# Nanobody variants against a DUF2493 domain-containing protein

Target, a DUF2493 domain-containing protein: MKELRVIIAGGRDFDDFPLLMNKCIEIIAEETKKDDSLEKIRIVSGTARGADKLGEQYAQIAHYDVSRFSADWDTYGKSAGYRRNAEMAKFASEDGNIGVLIVFWDGKSRGTKHMIDLAKRYGLDVHIVSY

Starting nanobody, numbered sequentially along the chain: QLQLVETGGGLVKPGGSLRLSCVVSGFTVSEYFMAWVRQAPGKELEWVSTIFSELGFPYYEDSVRGRFTISTDNAKNTLYLQMSSLKPEDTAVYYCARSNGGFLFSRIGLDPWGQGTQVTVSS

Folding the sequences together gives this model.
């Protein structure tokens, strides 16, 4: 079963759910139009505050399945977030699935920049939404 | 038992107007994305419009923007499509559906959906 795996990520201070919902609808429609063999949409969440949680709320409303990737701060300390981001990018691109990043970025956050860089390295389609 | 029933279709002249209604039972319209899609004879399914009424964010396919208005009446658990300035190319069976917001040109993102109502725009 071929999935569109959509990472929704971004700033921890991002709180504009209407913007997130509209952009996700537009981008997901565009991506599903590219490949008519897709059978399922899956949202991939890093479980952080802000964009991650709003992405989970969007998935709930849209009735998409959600795969959650939490950072293991106890084991990896300051690197936990970066490790989680790599796990998400790998998950989104594996097994012949189509991986997409939708990211809400203030242009300053280094964690968000890292997620973007990882997504590009893993060959995901990247959509940056400035706020 | 989930059910969506479309009404309001018919024959209308170019430039005319119609209002489609979709009465929903079995789930609450305001809790979901709701969509209108259409299928012209011999054509693939075309997404028309989507709304999530709690946020008031309608989204429209480019060819209908400015002519069609999607809305809900949450007290009646009903979805509407007000169509104006109708053109022959709007001729289609129109379906309402519960949408997951993603598969706008595919039925994978539509569950459940209704039996449809015919709109014919002809001189």
């Amino acid at each position: 079963m071929k999935e569109l795996r959509v990472i929704i990520a971004g700033g921890r201070d991002f709180d504009d759910f209407p913007l997130l919902m509209n952009k996700c609808i537009e981008i997901i429609a565009e991506e599903t139009k590219k490949d008519d063999s897709l059978e399922k949409i899956r949202i991939v969440s890093g479980t952080a505050r802000g964009a991650d949680k709003l992405g989970e709320q969007y998935a709930q409303i849209a009735h998409y399945d959600v795969s959650r990737f939490s950072a293991d701060w106890d084991t990896y300390g300051k690197s936990a977030g970066y490790r989680r981001n790599a796990e998400m990018a790998k998950f989104a691109s594996e097994d012949g699935n189509i991986g997409v990043l939708i990211v809400f970025w203030d242009g300053k956050s280094r964690g968000t920049k890292h997620m973007i860089d990882l997504a590009k390295r893993y060959g995901l389609d990247v959509h940056i939404v400035s706020y | 038992q989930l059910q969506l029933v479309e009404t309001g279709g018919g024959l209308v002249k170019p430039g005319g107007s119609l209002r489609l209604s979709c009465v929903v039972s079995g789930f609450t319209v305001s809790e979901y994305f709701m969509a209108w899609v259409r299928q012209a004879p011999g054509k693939e399914l075309e997404w028309v419009s989507t709304i999530f009424s709690e946020l008031g964010f309608p989204y429209y396919e480019d060819s209908v923007r400015g002519r069609f208005t999607i809305s809900t009446d949450n007290a009646k658990n009903t979805l509407y499509l007000q169509m104006s300035s109708l053109k022959p190319e709007d001729t289609a069976v129109y379906y309402c559906a519960r949408s997951n917001g993603g598969f706008l040109f595919s039925r994978i993102g539509l569950d459940p959906w209704g039996q449809g109502t015919q709109v014919t725009v002809s001189s």

All structures and binding outcomes here are computed predictions, not measurements.

1. The first trial makes the swap F33I in the binder's CDR1, and predicted binding is about unchanged. Neither the aromatic ring nor the branched aliphatic side chain gives a reliable model of the complex, so there are no contacts to compare. The starting nanobody remains the parent sequence.

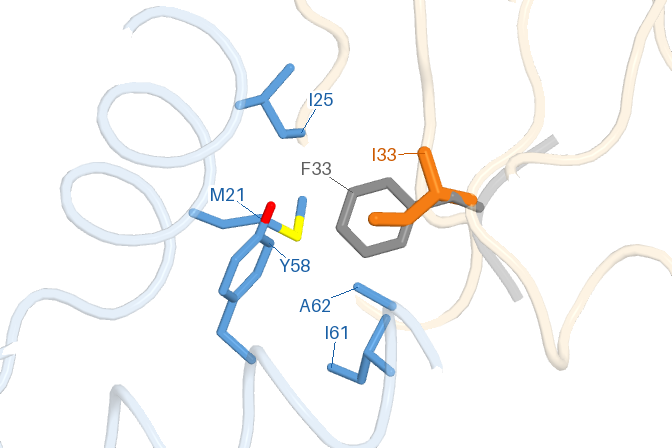
F33I with target M21, I25, Y58, I61 and A62, showing the old side chain in gray, the new one in orange and target residues in blue. These views use one predicted model apiece and draw its polar contacts as dashes; the text goes by what most predictions agree on, which may be fewer bonds.

2. F33V, at the same position, is predicted to be damaging. Valine offers less nonpolar surface than phenylalanine or isoleucine, which may matter, but the binder's placement is too uncertain to confirm this.

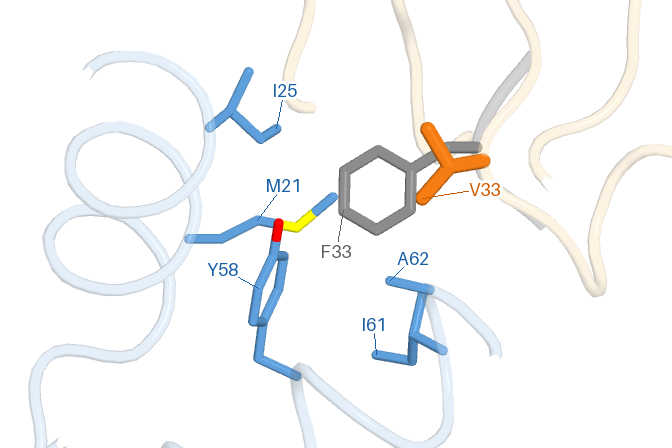
F33V beside target M21, I25, Y58, I61 and A62.

3. The CDR2 swaps F52H and F57V are together predicted to be tolerated. Two phenyl rings give way to a polar ring and a small aliphatic group, yet the binding mode stays unresolved, and neither swap is kept.

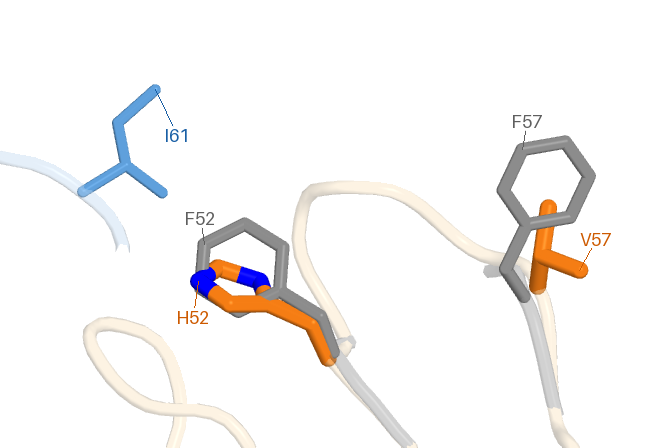
F52H and F57V with target I61, the old binder overlaid on the new pose.

4. Pairing Y59D in CDR2 with L104K in CDR3 is computed to be unfavorable. Both put a charge in place of a largely nonpolar side chain. With no dependable structure before or after, the loss cannot be traced to either.

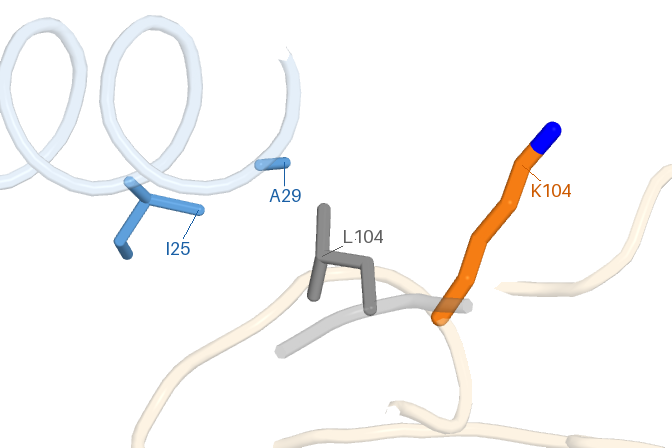
L104K near target I25 and A29.

5. With F33Y in CDR1 and F103Y in CDR3, predicted binding is reduced. Each ring gains a hydroxyl, but the complex remains too poorly defined to explain the result. The parent sequence is still the starting one.

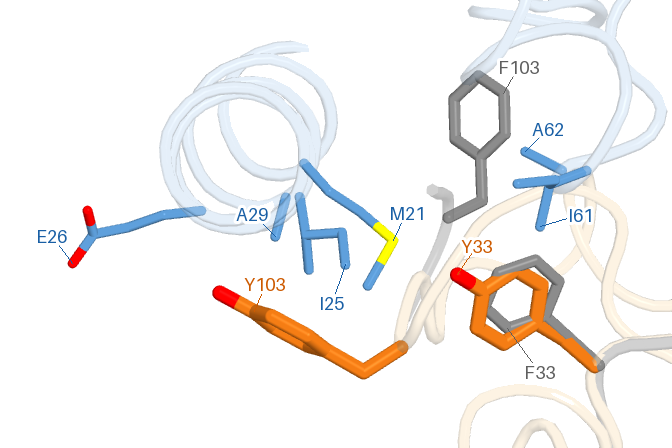
F33Y and F103Y with target M21, I25, E26, A29, I61 and A62, the old binder overlaid on the new pose.

6. N100R in CDR3 leaves predicted binding essentially unchanged. A long, positively charged side chain does no more than the short amide to settle the binder on the target, and it is not carried forward.

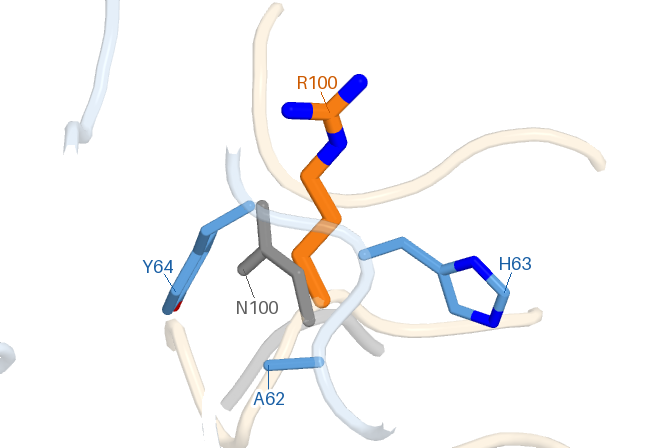
N100R beside target A62, H63 and Y64.

7. The modelled interface improves with F103W in CDR3. The binder, previously without a trustworthy placement, now rests W103 against target T32 on a helix, L38 and E39 in a loop, and I41 on a strand. The larger indole ring probably spans this junction better than a phenyl ring can. This variant becomes the parent sequence.

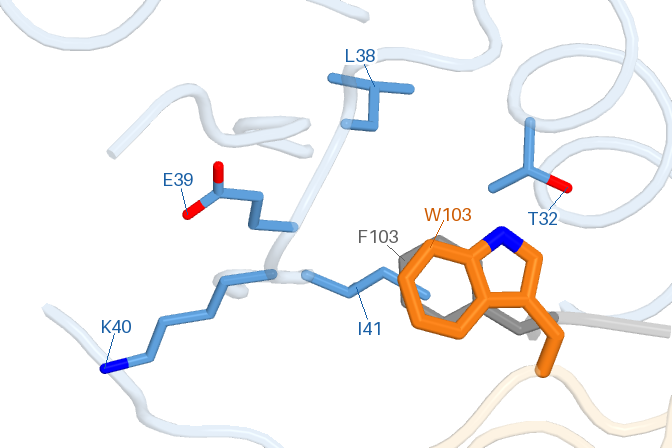
F103W among target T32, L38, E39, K40 and I41.

8. The predicted effect of S99Y with F105Y, both in CDR3, is negative. In the parent sequence, S99 only grazes target H63, while F105 lies against I25 and A29 on a target helix. The variant has no clear binding mode. Extra bulk at 99 or a hydroxyl facing nonpolar surface at 105 could be responsible.

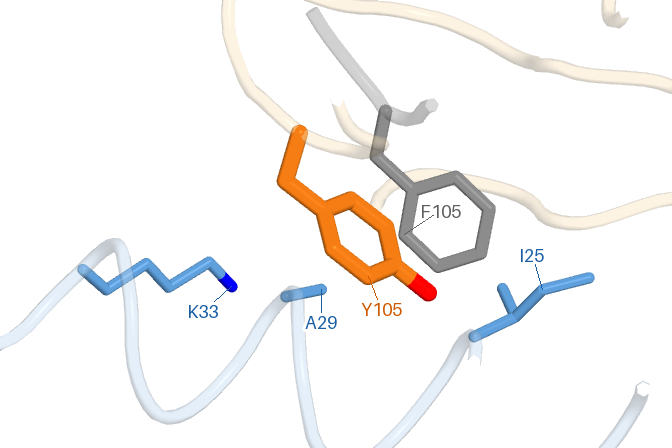
F105Y with target I25, A29 and K33.

9. N100G and G101T in CDR3 are together predicted to be severely damaging. Beforehand, binder N100 makes only marginal contact with target A62 and H63, and G101 forms a backbone-to-backbone hydrogen bond with target A62. Afterwards, the binder cannot be placed reliably. A branched threonine may distort that close approach, though the new glycine could also loosen the loop.

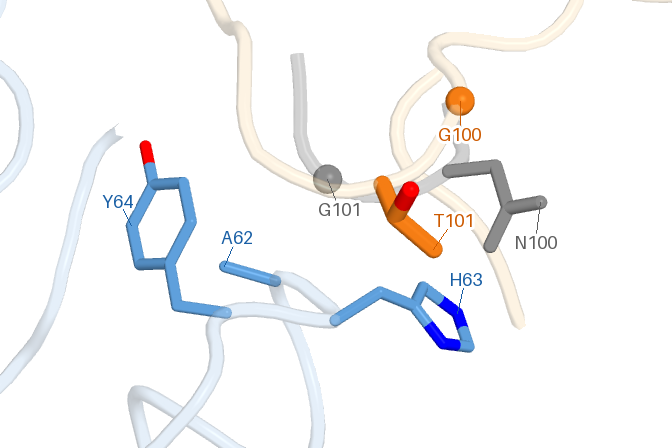
N100G and G101T near target A62, H63 and Y64.

10. With G101A and G102A, the modelled interface deteriorates sharply. The two binder glycines hydrogen-bond through their backbones to target A62 and Y64, respectively, whereas the alanine variant has no well-defined pose. Even methyl groups may crowd this stretch or restrict the backbone angles it needs.

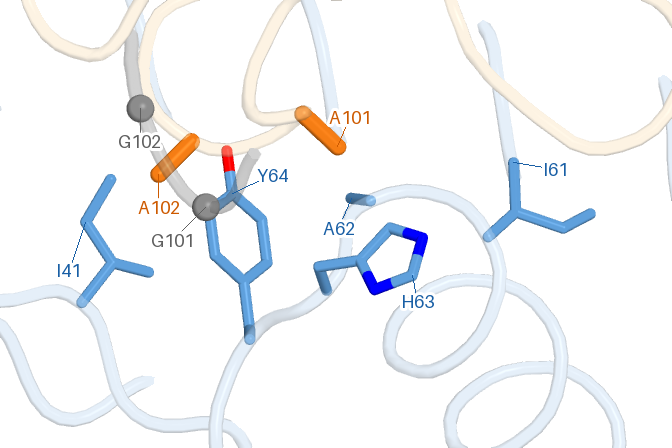
G101A and G102A with target I41, I61, A62, H63 and Y64, the variant overlaid on the parent sequence's pose.

11. G101Q alone is computed to be unfavorable. The pose that held the backbone bond to target A62 becomes uncertain. This trial isolates position 101 and, consistent with the threonine and alanine variants, suggests that a side chain fits poorly there.

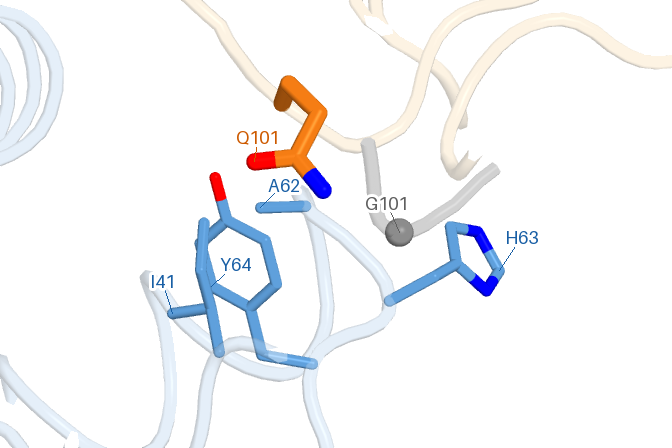
G101Q with target I41, A62, H63 and Y64, the variant overlaid on the parent sequence's pose.

12. F52H on its own reduces predicted binding. Binder F52 in CDR2 sits against the nonpolar helix residues M21 and I61 of the target, and with histidine the docking becomes unreliable. A smaller, more polar ring may cover that patch less well in this sequence context.

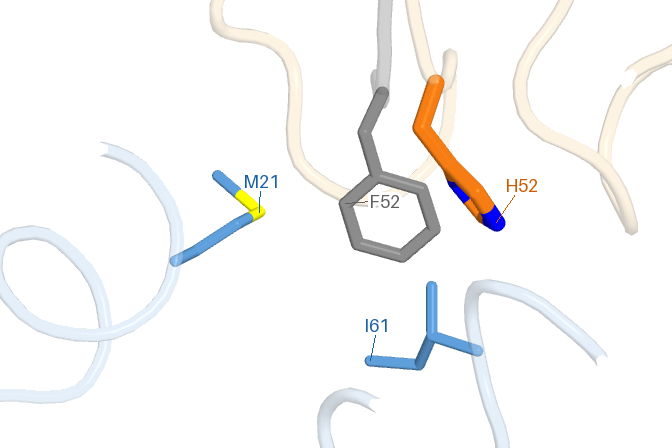
F52H beside target M21 and I61.

13. I108K in CDR3 is predicted to be tolerated. Isoleucine has no consistent partner on the target, whereas lysine hydrogen-bonds to the backbone of target loop residues D36 and L38. Its long, amine-tipped side chain suits exposed carbonyls, but the new bonds bring no clear gain. The parent sequence still carries only F103W.

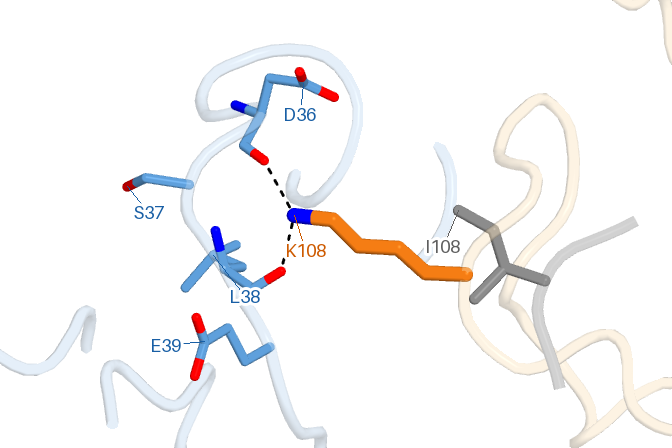
I108K with target D36, S37, L38 and E39.

14. Combining F52H and I108K is computed to be strongly favorable. Binder H52 retains the contact with target I61 but not M21, and K108 again bonds to the backbone of target D36 and L38. Elsewhere, the backbone of binder E31 gains a hydrogen bond to target H63, while binder F33 loses target M21 and I25, and binder L55 loses target F17. Since neither swap helps alone, the benefit appears to depend on the pair, perhaps through a small shift in how the binder sits. Both enter the parent sequence.

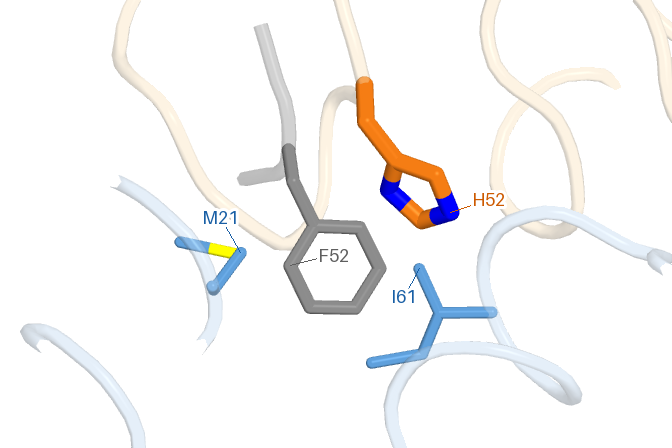
F52H with target M21 and I61.

15. Predicted binding is greatly reduced by L55Y in CDR2 with G109S in CDR3. Binder L55 nestles against target M21 and I61 in the parent sequence, while G109 has no lasting contact. The variant lacks a credible pose. Tyrosine may be too bulky for the patch, or serine may disturb the shape of CDR3; the trial does not separate them.

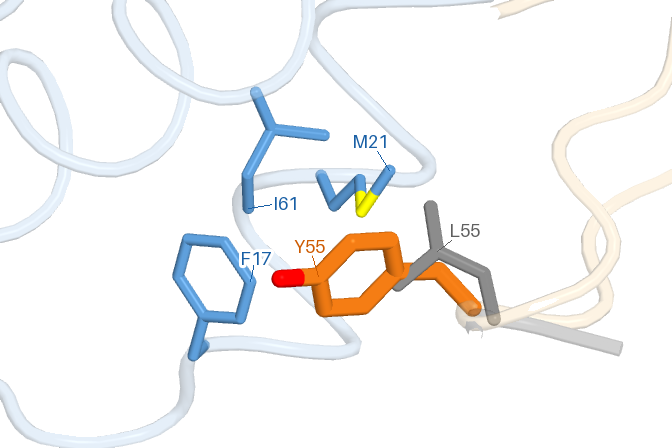
L55Y near target F17, M21 and I61.

16. E31S in CDR1 and R107P in CDR3 have a large positive predicted effect. S31 keeps the backbone hydrogen bond to target H63, and neither arginine nor proline at 107 steadily engages the target. Binder F33 loses its contact with target I61, and hydrogen bonds disappear between binder G102 and target Y64 and between binder W103 and target T32. These contacts do not explain the gain. Proline might stiffen CDR3, but neither swap is tested alone. Both join the parent sequence.

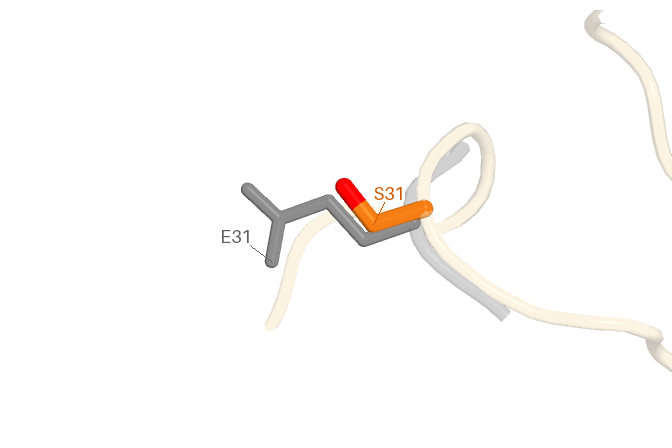
E31S, with no target residue close enough to be drawn.

17. Y59L in CDR2 is predicted to be highly damaging. Binder Y59 leans on target I25, while leucine makes no persistent contact, suggesting that the aromatic ring's reach matters. Binder F33 and E54 gain contacts with target I61, and the G102 backbone regains its bond to target Y64, but these do not compensate. The swap is not kept.

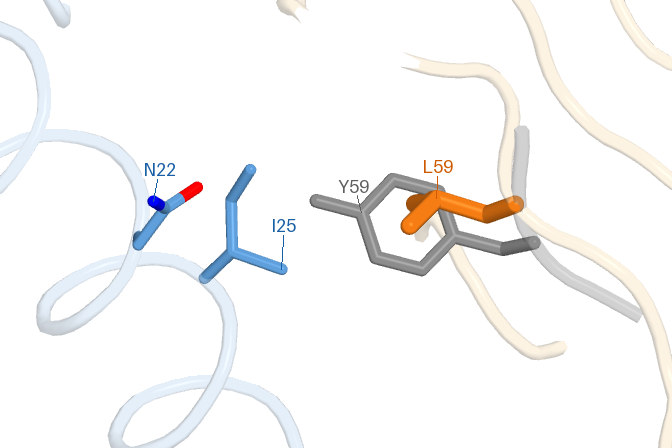
Y59L beside target N22 and I25.

The highest-ranked variant comes from trial 16 and carries E31S, F52H, F103W, R107P and I108K. Its interface is modelled with confidence, and its predicted binding is greatly improved over the start.

Final sequence: QLQLVETGGGLVKPGGSLRLSCVVSGFTVSSYFMAWVRQAPGKELEWVSTIHSELGFPYYEDSVRGRFTISTDNAKNTLYLQMSSLKPEDTAVYYCARSNGGWLFSPKGLDPWGQGTQVTVSS

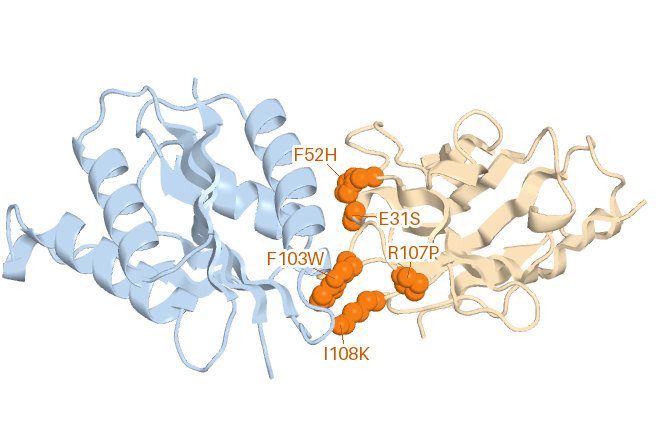
The whole final complex, with the target in pale blue, the binder in pale orange and side chains that differ from the start as orange spheres.

For this target, the predictions favor nonpolar packing combined with backbone hydrogen bonds. Tryptophan is preferred at binder position 103, where it covers target T32 and L38 through I41. Binder Y59, L104 and F105 gather around target I25, with F105 also reaching A29. Binder L55 meets target M21, and the rings of binder Y32 and F33 meet target H63 and A62, respectively.

Among the polar contacts, the predictions favor glycine at binder position 101 for its backbone bond to target A62. Lysine at 108, reaching the backbone of target D36 and L38, helps when paired with histidine at 52 against target I61. Binder S31, whose backbone bonds to target H63, is supported only in combination with P107.

The predictions argue against adding a side chain at binder position 101, shortening Y59 to leucine, or making F52H by itself. Evidence from paired swaps also advises caution with alanine at 102, charges at 59 and 104, and tyrosine at 55, 99 or 105.